# A helical minibinder on the strands of a Pseudomonas DUF2591 protein

The surface this binder covered on its target, a DUF2591 domain-containing protein from Pseudomonas, was made mostly of beta strands and their adjoining loops. Aromatic and aliphatic side chains lay across it, with acidic residues around the rim. Nobody measured binding: all the structures and outcomes here were computed.

Target sequence: MSDRELLALAAKALDDPKLFANTTGGPWQYWIGFCEEMQCDVTRLWNPLEDDGDALRLANSVRLTIYHADLAVVVKHKQYSWEWLGEMVPEDGGDRNAAARRAIVRAAAEIGKSMQEKH

Starting binder, 92 residues: MSEKLKKLMRNLAVLLLAVFDALGQPKEAKAMYELIKAINNDEMSAEKIIETLKEYFDKAEKAYYPQMDEEAKILYESAKEALKHVLEEAAS

The two are predicted to dock like this:
């Protein structure tokens, strides 16, 4: 499953009307509001695979449990995923935050996939 | 080997890695780490991978279960269910 597919499913799990992508394959964004001074909509990029804050907010919104092993991060959601999902933390100085972000997004994507299957 | 089976086997290996980490068993955790690398690189047959996963799951259950605290037991129960899913998919 591609990163773009993961992000789309994770966005589905959030189910936030302010979160959108303008085109198929375009970046996900949050609508912040309308700026009266500039007469335009204000948005910010959303990517929990790259941004620690987006990942943390995603994990909190869907209420994930995170376990940190020396060489892995594993993530669980009781209701939508009965199995823990995990990412390796490379021994040679890999980025544990990147492993955690990816595990969080994969777990959220499983939730989003379940929501799509229910119609 | 199907992509679905590969994903299930990899996830079980990560879960067992976490179980052995919670048990303070770094040699077994490292063995699971190396297995994950072999799975990712297509270096092993599905049969060998499953045999190894069963061996290490049995070790966790039979040799270490009495030592498991609450955290290790939660991870172990998840690994037990994941093994069931691997075996079901392999037999299908």

The binder's first helix lay along the strands, its second reached the target's M88 and E91, and its fourth covered the target's Y67 and W84. Every variant was built on the best design so far, the incumbent, and compared with it. Mutations always refer to the binder.

## Helix 1 and the periphery

After N11F with N40V, predicted binding was reduced. In helix 1, N11 had hydrogen-bonded to the backbone of the target's W84 and rested against its L85, while N40 in helix 2 only grazed the target's M88. The variant had no reliable bound structure. Phenylalanine cannot make that hydrogen bond, a plausible cause, although N40V may have contributed.

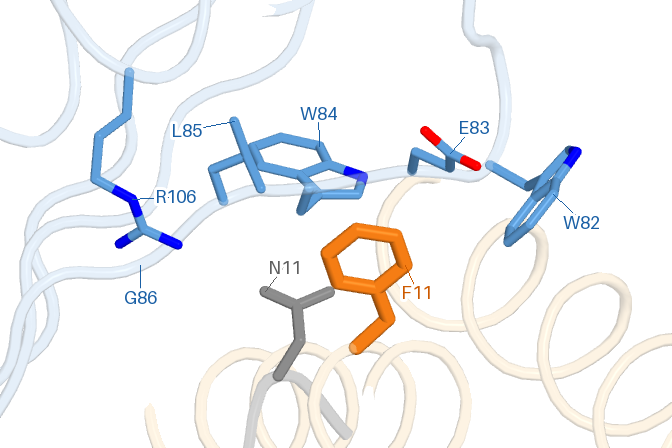
N11F beside the target's W84, L85 and G86, with the old side chain in gray, the new one in orange and target residues in blue. Each close-up shows one of several predicted models, with close polar atoms joined by dashes; the description keeps to bonds found in a majority of the models.

The computed effect of D58E was essentially nil. Neither acid held a steady target contact from this spot in helix 3, so an extra methylene presumably had little to influence.

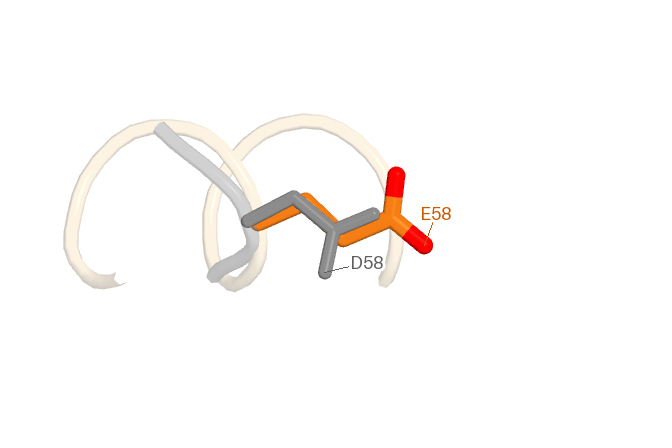
D58E, with no target residue near enough to be drawn.

With V14T and D21L, modelled engagement faded sharply. Both sat in helix 1, where V14 had lain against the target's G86. D21 had touched the target's A69 and hydrogen-bonded to its Y67 and the backbone of its D70, despite D70's matching charge. The variant could not be placed with confidence. A hydroxyl in a snug nonpolar contact could have been responsible, as could the loss of D21's hydrogen bonding.

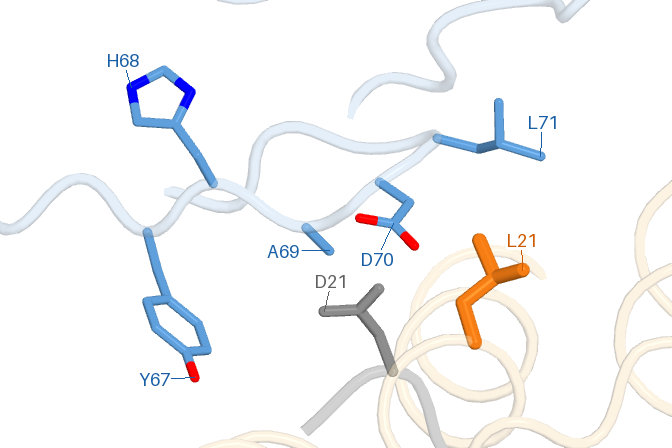
D21L next to the target's Y67, A69 and D70.

The N11F and K37H variant was expected to bind far more weakly than the incumbent. K37, in helix 2, had merely brushed the target's M88, and again no dependable complex emerged. Two losses with different peripheral partners cast suspicion on N11F, though it was never tried alone.

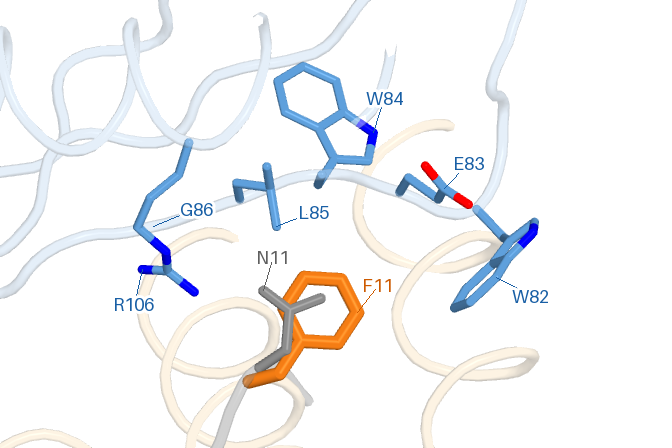
N11F among the target's W84, L85, G86 and R106.

## Helices 4 and 1 around the aromatic residues

H85R was predicted to be neutral for binding. In helix 4, the histidine had leaned on the target's W82, whereas arginine lay against its E83 and formed a salt bridge. Exposed ion pairs compete with water, so this may have been an even trade.

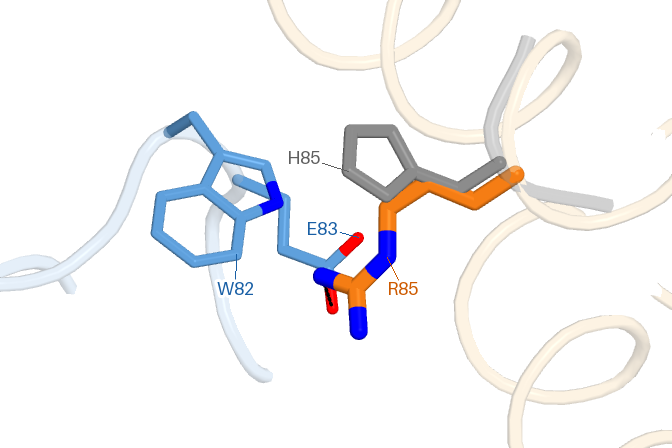
H85R near the target's W82 and E83.

Following D21M and S78Y, computed binding dropped steeply. Methionine removed the carboxylate that had bonded to the target's Y67 and D70, and tyrosine replaced a small helix 4 residue lying against the target's W84. No trustworthy binding arrangement was found. Both nonpolar replacements of D21 had now accompanied large losses, but neither was isolated.

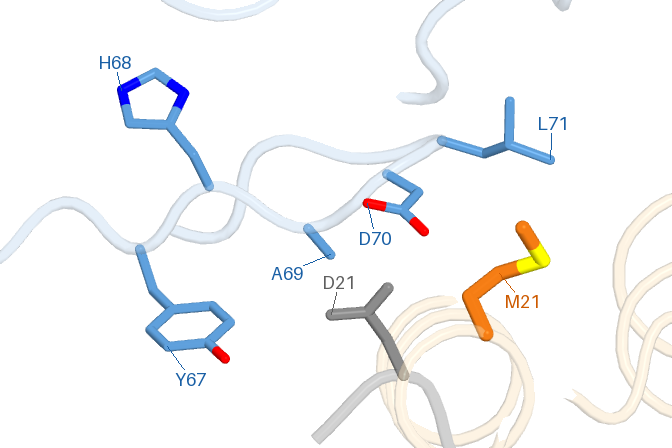
D21M beside the target's Y67, A69 and D70.

The predicted effect of L8Y with A18D was strongly unfavorable. In helix 1, L8 had made no lasting target contact, but A18 had nestled against the target's Y67 and V74. The variant's position on the target was uncertain. Burying a carboxylate is costly, which made A18D the likelier culprit.

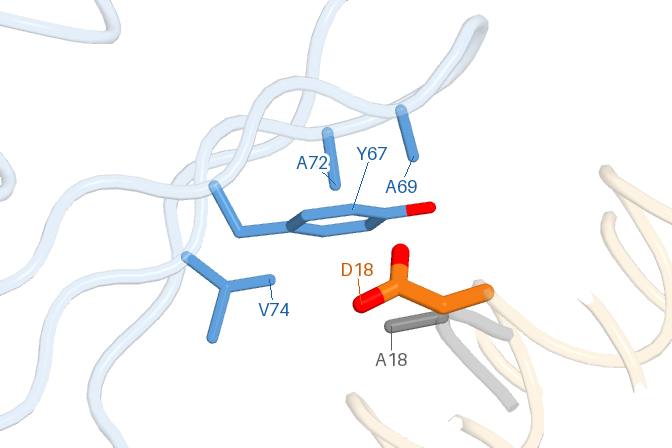
A18D facing the target's Y67, A69, A72 and V74.

With L8V, modelled engagement held about steady. Valine, like leucine, formed no stable contact with the target, and small shifts elsewhere seemed to balance out. Position 8 apparently tolerated a smaller aliphatic side chain.

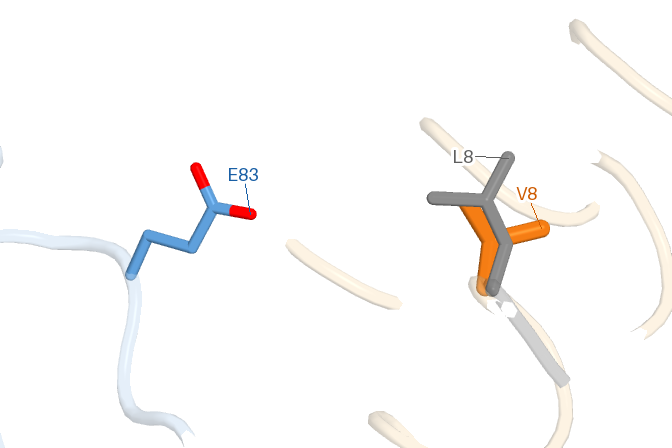
L8V with the target's E83.

The S78F variant was expected to bind on par with the incumbent. Serine had touched only the target's W84, while the ring also reached its K76, S81 and W82. Helix 1 gained some contacts and lost others, including that of L17 with the target's L71, perhaps offsetting the added surface. The room available for a ring here also pointed toward D21M as the problem in the earlier pairing with S78Y.

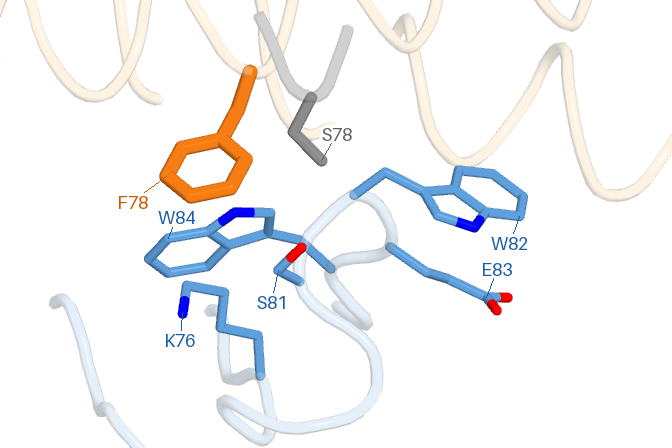
S78F among the target's K76, S81, W82 and W84.

A18I was predicted to neither help nor hurt. Isoleucine kept alanine's contacts with the target's Y67 and V74 and extended to its W84, but the binder's L17 again lost touch with the target's L71. Extra nonpolar bulk seemed to fit without paying off.

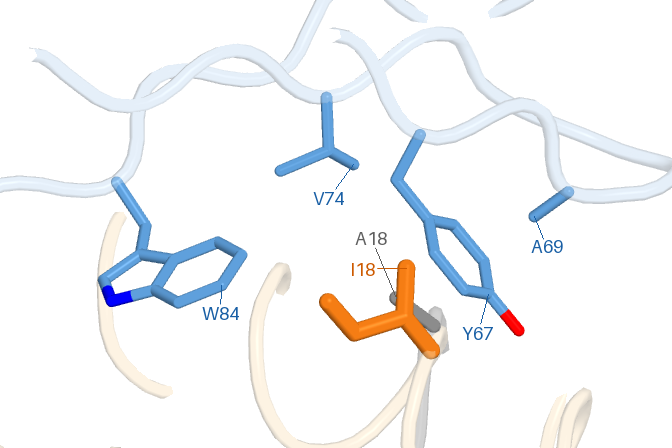
A18I against the target's Y67, V74 and W84.

After A18R, predicted binding was reduced. Arginine took alanine's place by the target's Y67 and V74, and the complex could no longer be modelled with confidence. Together with the isoleucine and aspartate variants, this suggested a site that accepted moderate bulk but disliked charge of either sign. None of the variants so far was carried forward.

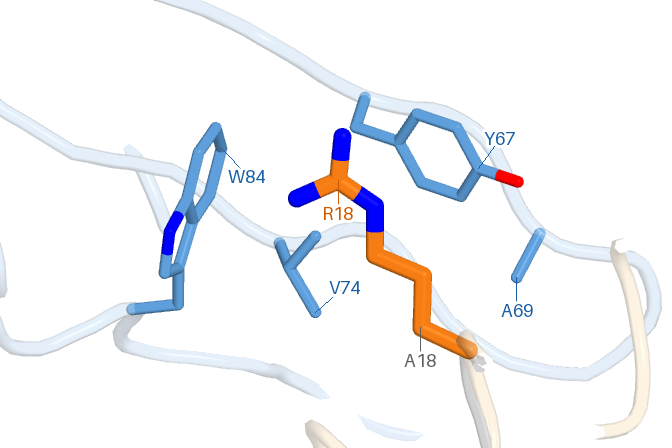
A18R by the target's Y67, V74 and W84.

## The patch at the target's L71 and M88

The computed effect of L17M with A82E was strongly favorable, and this variant became the incumbent. In helix 1, leucine had touched the target's L71 and A72, whereas methionine spanned its L71 and M88. The unbranched, flexible side chain plausibly fitted better between these nonpolar residues. In helix 4, E82 rested on the target's E83, as alanine had.

Elsewhere, the binder's A18 lost its contacts with the target's Y67 and V74, D21 lost its hydrogen bond to that tyrosine, and E81 moved up against the target's like-charged E83. With both mutations present, neither could yet take the credit.

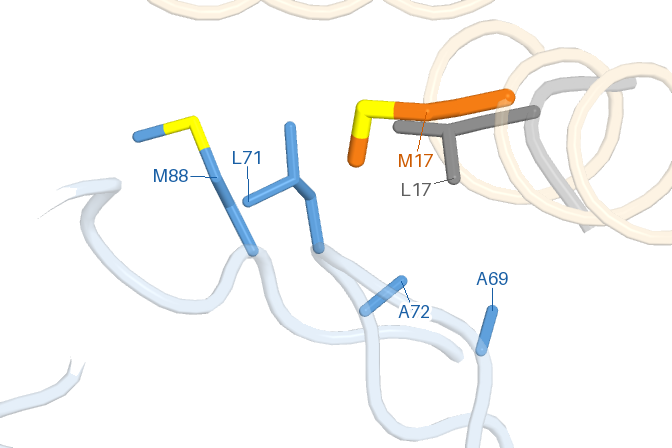
L17M among the target's A69, L71, A72 and M88.

With the reversion M17L, modelled engagement fell away sharply. Leucine still touched the target's L71 but did not reach its M88. Because E82 remained, this isolated methionine as important to the gain, probably through that extra reach. The incumbent kept M17.

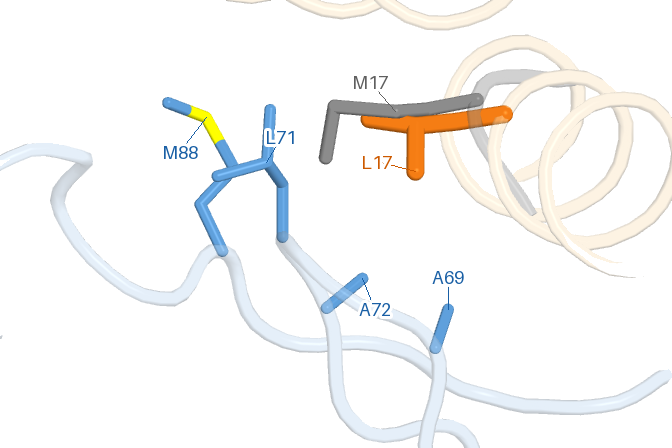
M17L beside the target's L71 and M88.

The A22I and Y33L variant was expected to bind much more weakly than the incumbent. A22, in helix 1, had only skimmed the target's Y67. From helix 2, Y33 had covered the target's L71, M88 and E91 and hydrogen-bonded to the E91 backbone. The variant gave no credible bound arrangement. Leucine lacks both the broad ring and the hydroxyl, which could explain the loss, although crowding by I22 could not be excluded.

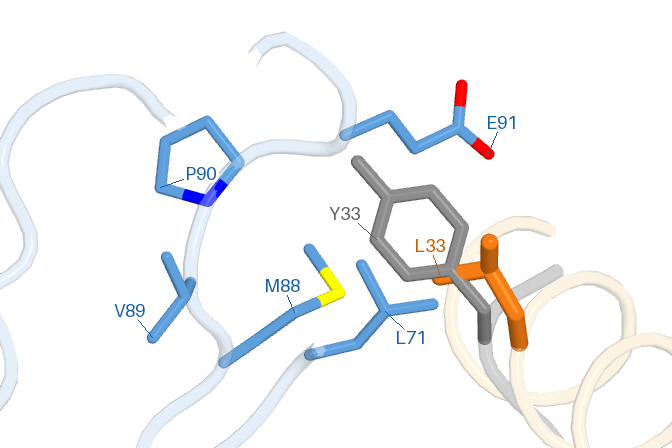
Y33L near the target's L71, M88, P90 and E91.

## Helix 4 along the target's E83 and W84

E81N was predicted to benefit binding, and it joined the incumbent. Glutamate had pressed a negative charge against the target's E83. Asparagine kept the contact and added a hydrogen bond to that residue, so a likely repulsion gave way to an attraction.

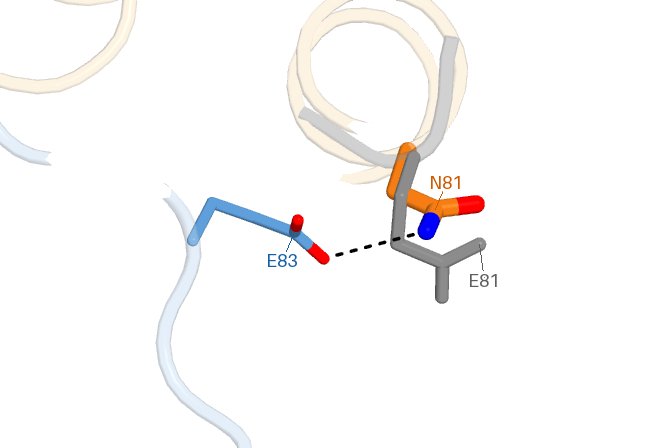
E81N beside the target's E83.

After D42E with I74E, computed binding declined, and the pair was dropped. Loop position 42 had no steady target contact with either acid. In helix 4, I74 had lain on the target's W84, and glutamate kept that contact while forming a salt bridge with the target's K76. However, the binder's M17 lost the target's M88, and E82 lost the target's E83. The new ion pair probably failed to repay the cost of putting a charge against the tryptophan, though the mutations were not separated.

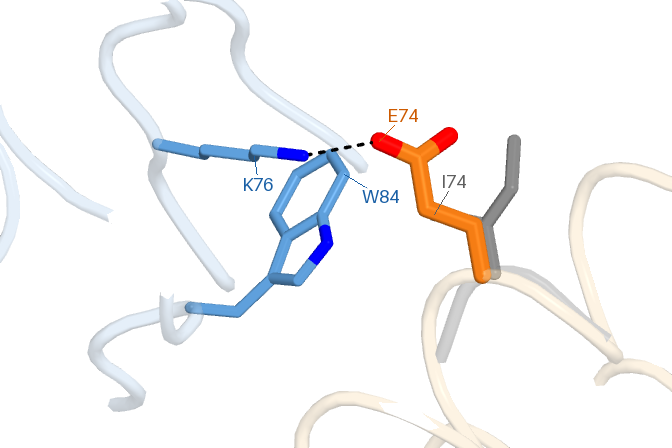
I74E with the target's K76 and W84.

## The whole interface

The best design carried L17M, E81N and A82E. It had a confidently modelled interface and was predicted to bind far better than the starting design.

Final binder: MSEKLKKLMRNLAVLLMAVFDALGQPKEAKAMYELIKAINNDEMSAEKIIETLKEYFDKAEKAYYPQMDEEAKILYESAKNELKHVLEEAAS

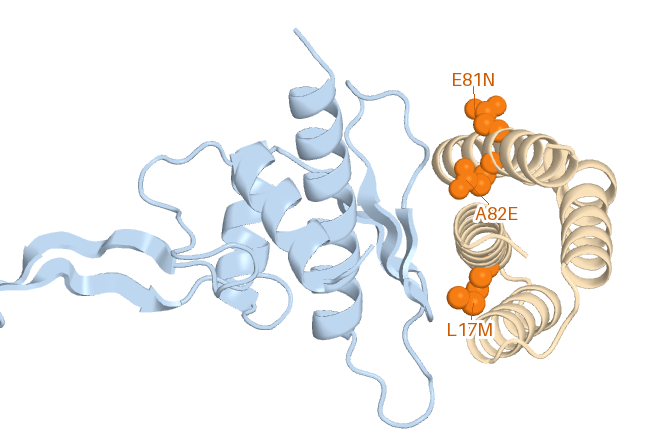
The final complex, with the target in pale blue, the binder in pale orange and the side chains that differ from the start as orange spheres.

The predictions favored nonpolar coverage of the target's L71, M88 and W84, with polar side chains around it. The clearest preferences were methionine at binder position 17, spanning the target's L71 and M88, and asparagine over glutamate at binder position 81, facing the target's E83.

Less directly, they favored keeping the binder's N11, D21 and Y33, all of which hydrogen-bonded to target backbone, along with nonpolar V14 on the target's G86 and I74 on its W84. That evidence came from paired mutations. The binder's L15 and L75 also lay on that tryptophan but were never varied.

The predictions argued against charge at binder position 18 and, more tentatively, at 74, and against nonpolar replacements for the binder's N11 and D21. Extra bulk at binder position 18 or 78, or a salt bridge from 85, brought no clear predicted gain.